# Supplementary Note: Sequence Edits in a Three-Helix Minibinder Against a Sorting-Domain Protein

This site asks a binder to do two things at once. Greasy side chains on strands and loops need to be covered by similar ones, while lysines and an arginine close by call for negative charge or hydrogen bonds. A side chain that suits one part may be wasted, or even harmful, a few ångströms away.

The target is a secretion system C-terminal sorting domain-containing protein from Robiginitalea. All structures and outcomes here are computed, not measured: each verdict on binding is a prediction that rests on a modeled interface.

Target sequence: MKQIYLLLFFMGTFGLAAQQTDAVAGSGEARIRLHPNPATANVVYIESDSAAPKTVRVYDLFGKVVLERRLSGDALAIDLLVPGVYMVRVEQKGRYATKKLVVR

Starting binder sequence: DEEEEEDDEDEEVLRRVERLMRRFRRRLQNDGGSDAVMREAKRALNDFLEQDEDISDDALLRAMRIIRRLMNQ

Structure prediction before any mutation:
Amino acid sequence: MKQIYLLLFFMGTFGLAAQQTDAVAGSGEARIRLHPNPATANVVYIESDSAAPKTVRVYDLFGKVVLERRLSGDALAIDLLVPGVYMVRVEQKGRYATKKLVVR
Amino acid sequence: DEEEEEDDEDEEVLRRVERLMRRFRRRLQNDGGSDAVMREAKRALNDFLEQDEDISDDALLRAMRIIRRLMNQ
């Protein structure tokens, strides 16, 4: 069963490589608003000019995905995040934007 | 009309992130990947970047690339 354990490691490594690939310049959801920031409660709001669903990934400073959600509205639950600085990547309609999030 | 008058401040933040990470990377290489050094690095970076709420999102992304590159070595 070494192949199964290697798949788990490759999925971890593949996630790091996918993060590099995901860092390819996005084409355009340039104007999102993330509030409140700093966040002091269990919810932040991600507003954009489109009502389309958003795919949200939250990265810690080391590039680890610590939260991933698909949102049909604006509210992102962040009760799972410990205090710290994060990067929020929002993908919507094939476009993306990134925003700093400070969790307190 | 996007005036980013904070570019010099962003560059200073990136220099400080790089300096901090070079110090921690050196310690990691000497210690063979110590978990304690990694935790200290995470705390120091979070404290530093939390203080600078004005860092641009692009600069934060660049800082994270620096961190990942130096940690993955």

In the starting model, the binder uses helices 2 and 3 and the loop between them. Its Lys42, Leu45, Ile67 and Met71 cover the target's Phe62, and its Leu60, Leu61 and Met64 lie against the target's Met87. Binder Asn46 hydrogen-bonds through its side chain to the backbone of target Val85. Binder Glu50 and Glu53 form salt bridges with target Arg104, and binder Asp57 forms one with target Lys99. Helix 1 makes no steady contact with the target. Each trial below edits the best design so far, called the parent.

## Trial 1: N46K

The model suggests that N46K, on helix 2, leaves affinity for the target lower than before, so the parent stays. Asn46 sits against target Gly84 and hydrogen-bonds to the backbone of Val85. Lys46 keeps the Gly84 contact but loses that bond. Elsewhere, the backbone hydrogen bond from Leu49 to target Lys100 and the Glu50 salt bridge with Arg104 also disappear. The likely cause is that the longer, charged lysine cannot replace asparagine's link to Val85.

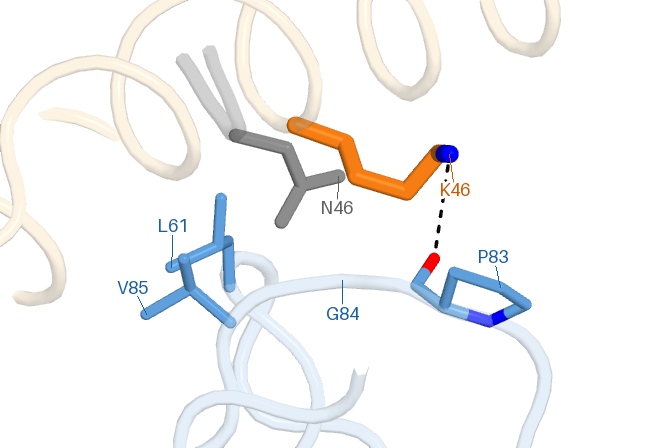
N46K in close-up, with the old side chain gray, the new one orange, and target residues Leu61, Pro83, Gly84 and Val85 blue. The close-ups each come from a single predicted structure, whose polar contacts are dashed; the text counts only contacts that most of the models share.

## Trial 2: I55L

For the I55L variant, predicted affinity for the target relative to the parent rises, and the edit is carried forward. Residue 55 is in the loop between helices 2 and 3. Ile55 rests on target Lys100, whereas Leu55 has only a glancing contact there. Binder Asn46 gains contact with target Leu61, but Leu49 loses its contact with Val85 and its backbone hydrogen bond to Lys100. Ile and Leu are equally greasy and differ only in shape, and the contacts do not explain the gain.

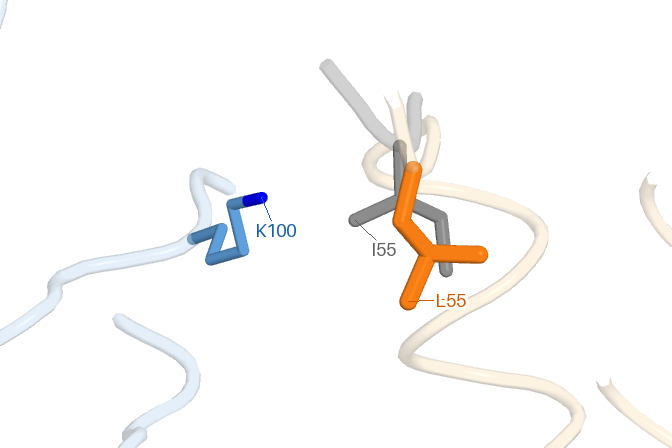
I55L in close-up, beside target residue Lys100.

## Trial 3: M38Q + L49V + L55F + I67M

Should the binder carry M38Q + L49V + L55F + I67M, its affinity for the target is predicted to fall far, and the parent stays. In the parent, Met38 and Ile67 cover target Phe62, Leu49 lies against Leu61, and Leu55 grazes Lys100. The model cannot place the variant reliably, so its new contacts cannot be read. Polar glutamine is probably a poorer partner for Phe62 than methionine, but the four edits cannot be separated.

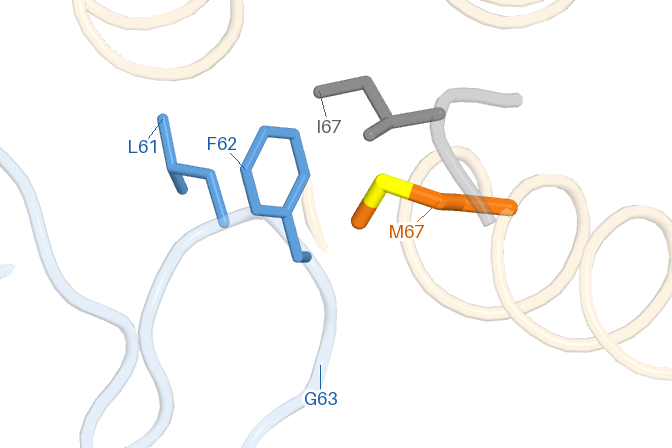
I67M in close-up, near target residues Leu61, Phe62 and Gly63.

## Trial 4: M21E

The model suggests that M21E, on helix 1, leaves affinity for the target lower than before. The parent is kept. Neither Met21 nor Glu21 has a steady contact with the target, and binder Leu61 even gains contact with target Met87. The interface therefore gives no reason for the loss. An effect within the binder itself is possible, but these contacts cannot show it.

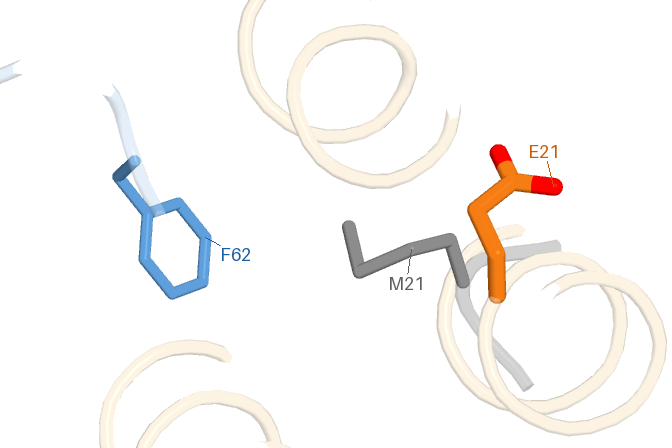
M21E in close-up, with target residue Phe62 the nearest drawn.

## Trial 5: E50N + E53M + L60I + L61Q

For the E50N + E53M + L60I + L61Q variant, predicted affinity for the target relative to the parent falls by a large margin, and the parent stays. Glu50 touches target Val102 and pairs with Arg104, while Asn50 only grazes Val85 and Val102. Met53 keeps the faint touch on Lys100 that Glu53 had. Ile60 holds Met87 and Lys100 but loses Val85, and Gln61 gains firmer contact with Met87. The Asp52 backbone hydrogen bond to Lys100 is also lost. One plausible factor is that asparagine offers neither glutamate's charge nor much greasy surface, though the edits came together.

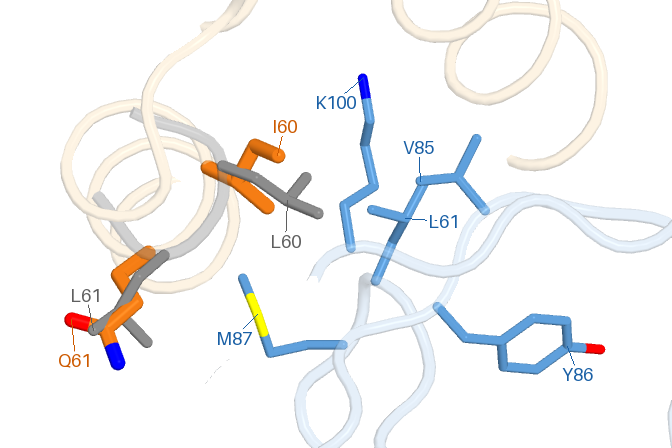
L60I and L61Q in close-up, near target residues Leu61, Val85, Tyr86, Met87 and Lys100.

## Trial 6: L49K + I67Y

Should the binder carry L49K + I67Y, its affinity for the target is expected to drop sharply. The parent is unchanged. Leu49 on helix 2 lies against target Leu61, and Ile67 on helix 3 covers Phe62. With both replaced, the model finds no dependable placement. Putting a charged lysine where a greasy side chain met Leu61 probably hurts, but the share due to tyrosine is unknown.

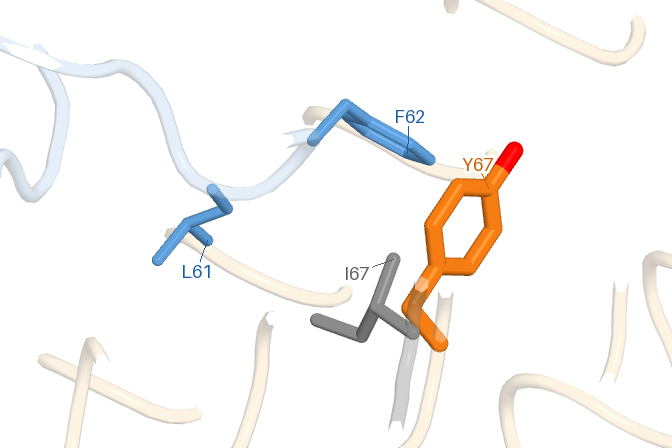
I67Y in close-up, with the variant laid onto the earlier design's pose near target residues Leu61 and Phe62.

## Trial 7: E2D + D8E + E50M + E53P

The model suggests that E2D + D8E + E50M + E53P leaves affinity for the target higher than before, and all four edits join the parent. Residues 2 and 8, on helix 1, have no steady target contact before or after. Glu50 gives up its salt bridge with Arg104, but Met50 reaches Gly84, Val85 and Val102. Pro53 makes a backbone hydrogen bond to Lys100, as the one from Asp52 is lost. Greasy methionine may suit the two valines better than glutamate does, although no variant isolates it.

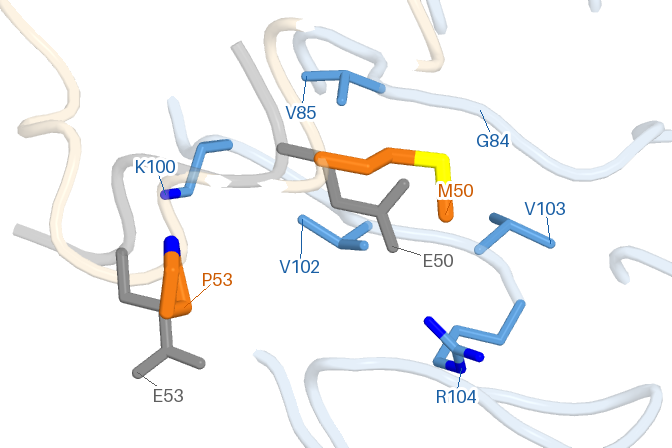
E50M and E53P in close-up, near target residues Gly84, Val85, Lys100, Val102, Val103 and Arg104.

## Trial 8: L61I + I67E

For the L61I + I67E variant, predicted affinity for the target relative to the parent falls steeply, so the parent stays. Both residues are on helix 3. Leu61 only brushes target Met87, whereas Ile67 lies against Leu61 and Phe62 of the target. The variant has no trustworthy placement. The probable problem is a negative charge facing two greasy residues.

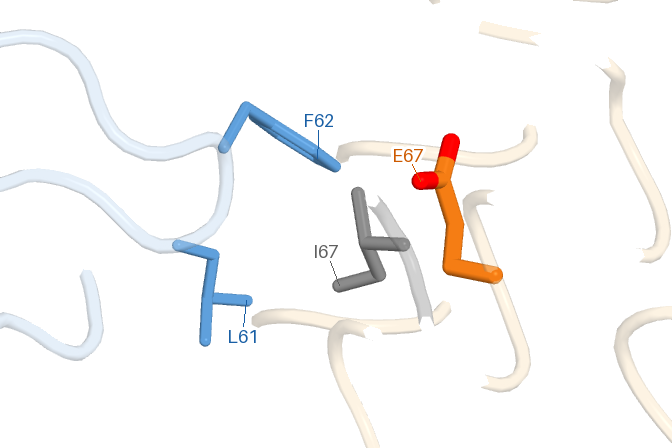
I67E in close-up, near target residues Leu61 and Phe62.

## Trial 9: A41G + N46H + D52S + D57E

Should the binder carry A41G + N46H + D52S + D57E, its affinity for the target is predicted to fall far. The parent is retained. Gly41 and Ser52 lose the faint touches that Ala41 had on Phe62 and Asp52 had on Lys100. His46 keeps target Leu61 but loses Gly84 and the hydrogen bond to Val85's backbone. Glu57 still bonds to the backbone of Lys100 but no longer forms the salt bridge with Lys99. Met38 also loses Phe62. Fewer polar links may explain part of the drop, but the edits cannot be told apart.

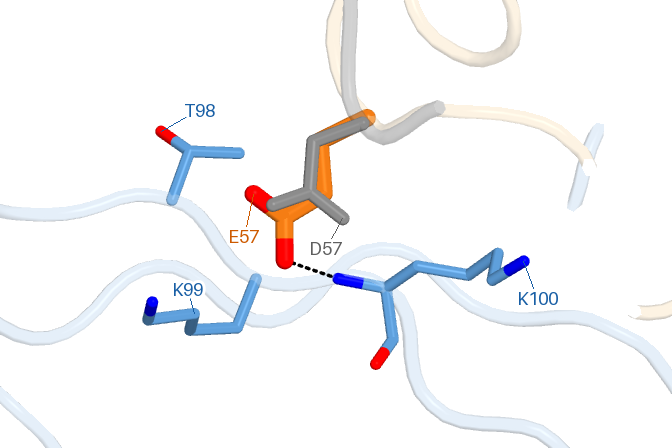
D57E in close-up, near target residues Thr98, Lys99 and Lys100.

## Trial 10: M50E + D52E + L60F + I67D

The model suggests that M50E + D52E + L60F + I67D leaves affinity for the target far lower than before, and the parent stays. Met50 covers Gly84, Val85 and Val102; Leu60 covers Val85, Met87 and Lys100; Ile67 covers Leu61 and Phe62; Asp52 only grazes Lys100. The variant's own contacts are too uncertain to describe. Charged aspartate is likely a poor match for Leu61 and Phe62, but the other three edits may matter as well.

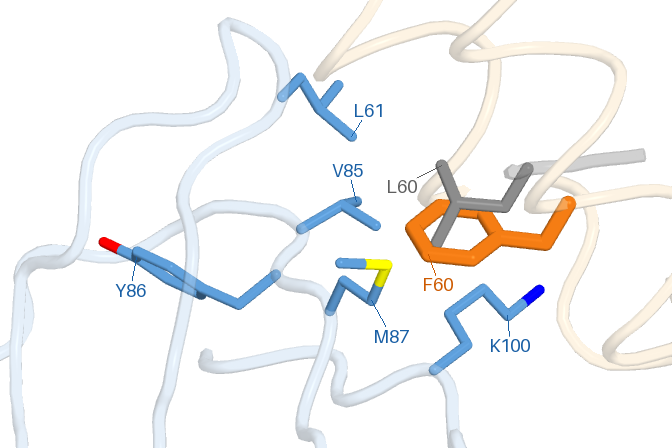
L60F in close-up, near target residues Leu61, Val85, Tyr86, Met87 and Lys100.

## Trial 11: K42D

For the K42D variant, predicted affinity for the target relative to the parent stays about level, and the edit is not carried forward. Residue 42 is on helix 2, and both Lys42 and Asp42 lie against target Phe62. The charge flips from positive to negative, yet the listed contact survives. This suggests that Phe62, which has no charge of its own, is indifferent to the sign here.

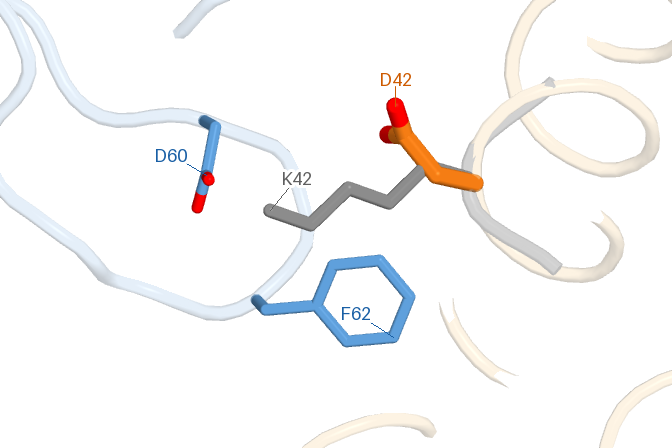
K42D in close-up, near target residues Asp60 and Phe62.

## Trial 12: L49E + M64E

Should the binder carry L49E + M64E, its affinity for the target is expected to fall by a wide margin. The parent stays. Leu49 meets target Leu61, and Met64 on helix 3 meets both Leu61 and Met87. With two glutamates there, no reliable placement emerges. Two negative charges replacing greasy side chains probably weaken this patch, but either could be mainly responsible.

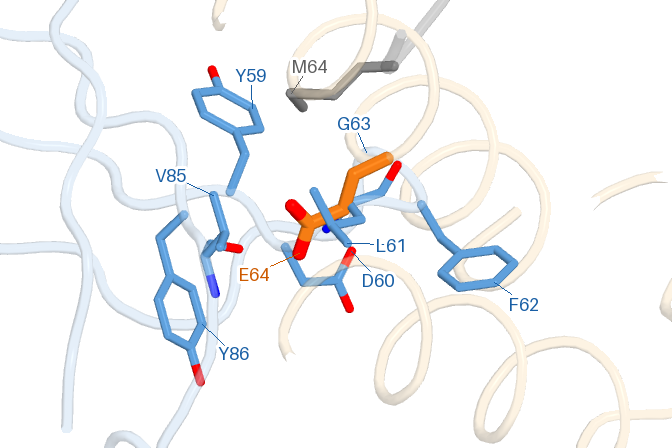
M64E in close-up, with the variant laid onto the earlier design's pose near target residues Tyr59, Asp60, Leu61, Phe62, Gly63, Val85 and Tyr86.

## Trial 13: D57Y

The model suggests that D57Y, on helix 3, leaves affinity for the target lower than before, so the parent stays. Asp57 forms a salt bridge with Lys99 and hydrogen-bonds to the backbone of Lys100. Tyr57 touches Met87, Thr98 and Lys99 and hydrogen-bonds to Thr98, but both older links are gone. Tyrosine's wider contact seemingly does not make up for the missing negative charge beside Lys99.

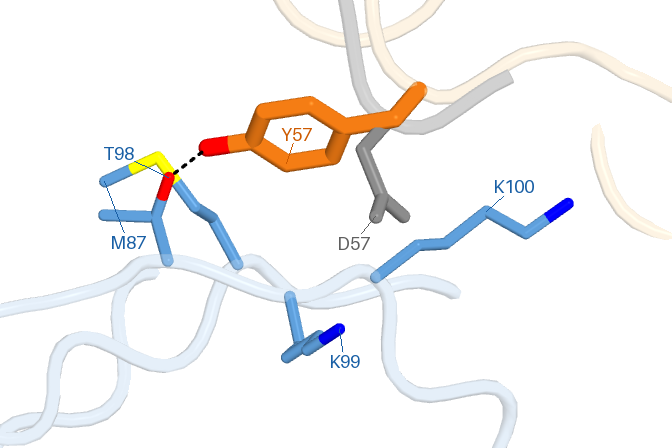
D57Y in close-up, near target residues Met87, Thr98, Lys99 and Lys100.

## Trial 14: A36E

For the A36E variant, predicted affinity for the target relative to the parent stays roughly level, and the parent is kept. Residue 36 is on helix 2, and neither alanine nor glutamate has a steady contact with the target. A small effect fits a position outside the interface.

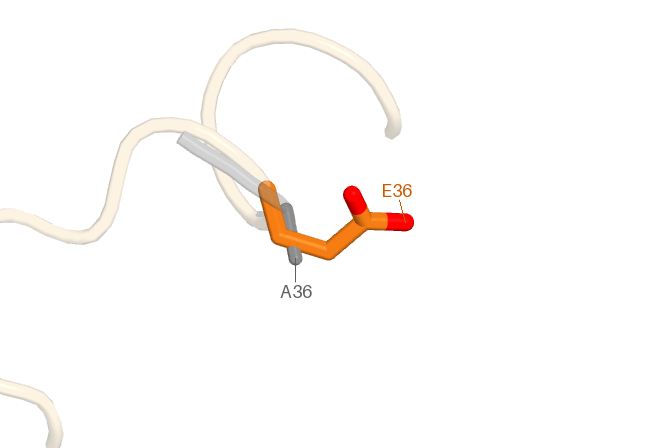
A36E in close-up, with the old binder laid onto the new pose and no target residue close enough to draw.

## Trial 15: N46T + M50L + L60A + L61E

Should the binder carry N46T + M50L + L60A + L61E, its affinity for the target is predicted to fall far, and the parent remains. Asn46 bonds to Val85's backbone, Met50 covers Gly84, Val85 and Val102, Leu60 covers Val85, Met87 and Lys100, and Leu61 brushes Met87. The model gives no dependable contacts for the replacements. Alanine is much smaller than leucine and probably covers less at position 60, but the blame cannot be divided.

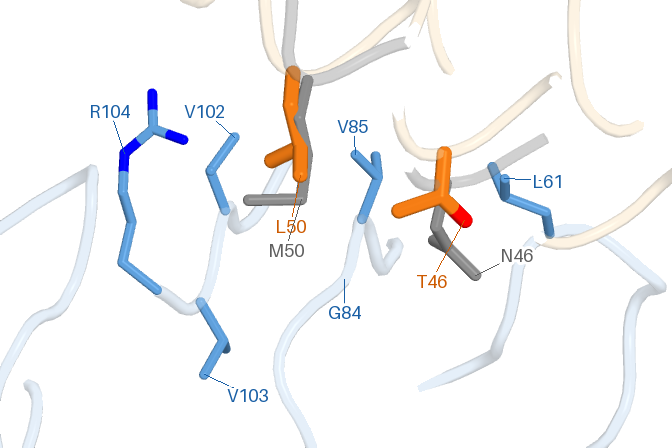
M50L and N46T in close-up, near target residues Leu61, Gly84, Val85, Val102, Val103 and Arg104.

## Trial 16: D52Q + D54N

The model suggests that D52Q + D54N leaves affinity for the target higher than before, and both edits are carried forward. Both residues are in the loop between helices 2 and 3. Asp52 and Asp54 each graze Lys100. Gln52 instead makes a backbone hydrogen bond to Lys100, and Asn54 has no steady contact. That new bond may contribute, though it comes from the backbone and not from glutamine's side chain, and the two edits are not separated.

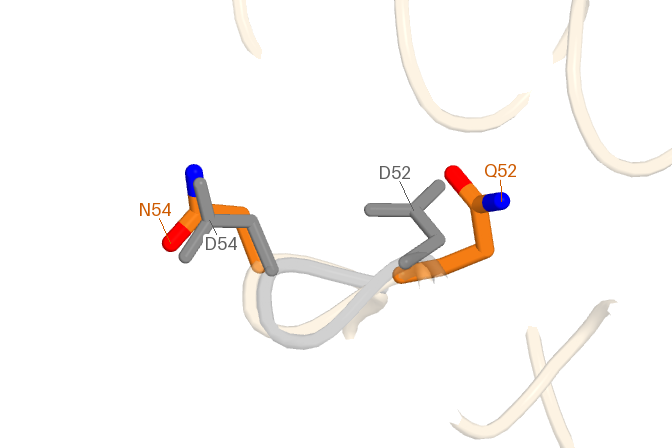
D52Q and D54N in close-up, with no target residue close enough to draw.

## The Final Design

The best design overall is the parent after D52Q + D54N. It also carries I55L and E2D + D8E + E50M + E53P, and its predicted affinity is far above that of the start.

Final binder sequence: DDEEEEDEEDEEVLRRVERLMRRFRRRLQNDGGSDAVMREAKRALNDFLMQQPNLSDDALLRAMRIIRRLMNQ

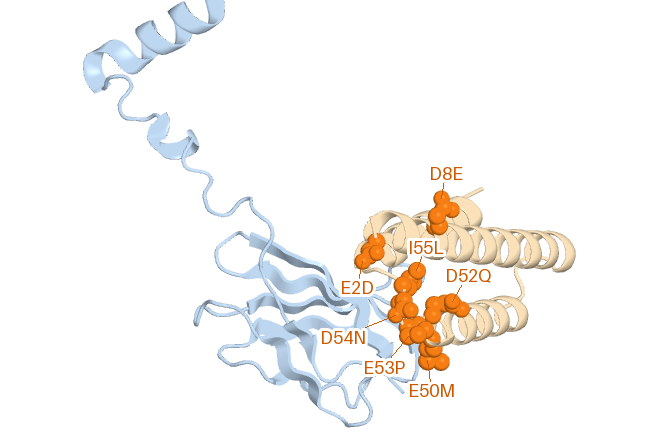
The whole final complex, with the target pale blue, the binder pale orange, and side chains that differ from the start shown as orange spheres.

## What This Target Wants From a Binder

The predictions favor a greasy core on helices 2 and 3. Binder Met38, Leu45, Ile67 and Met71 cover target Phe62, while Leu49, Leu60 and Met64 cover Leu61, Val85 and Met87. Every variant that changed 49, 60, 64 or 67 fared far worse, but always alongside other edits, so the cost of each position is unproven. Charge or lost bulk there is best avoided. Methionine at 50 looks favorable beside Val85 and Val102, with the same caution.

Polar positions need specific partners. Asn46 is best kept for its bond to Val85's backbone, since lysine alone does worse. Asp57 is best kept for Lys99 and Lys100, since tyrosine alone does worse. In the loop, the final backbones of Gln52, Pro53 and Leu55 all hydrogen-bond to Lys100, and leucine at 55 is favored on its own.

Positions 36 and 42 tolerate the changes tried. Met21 is better left alone, although its contacts do not say why.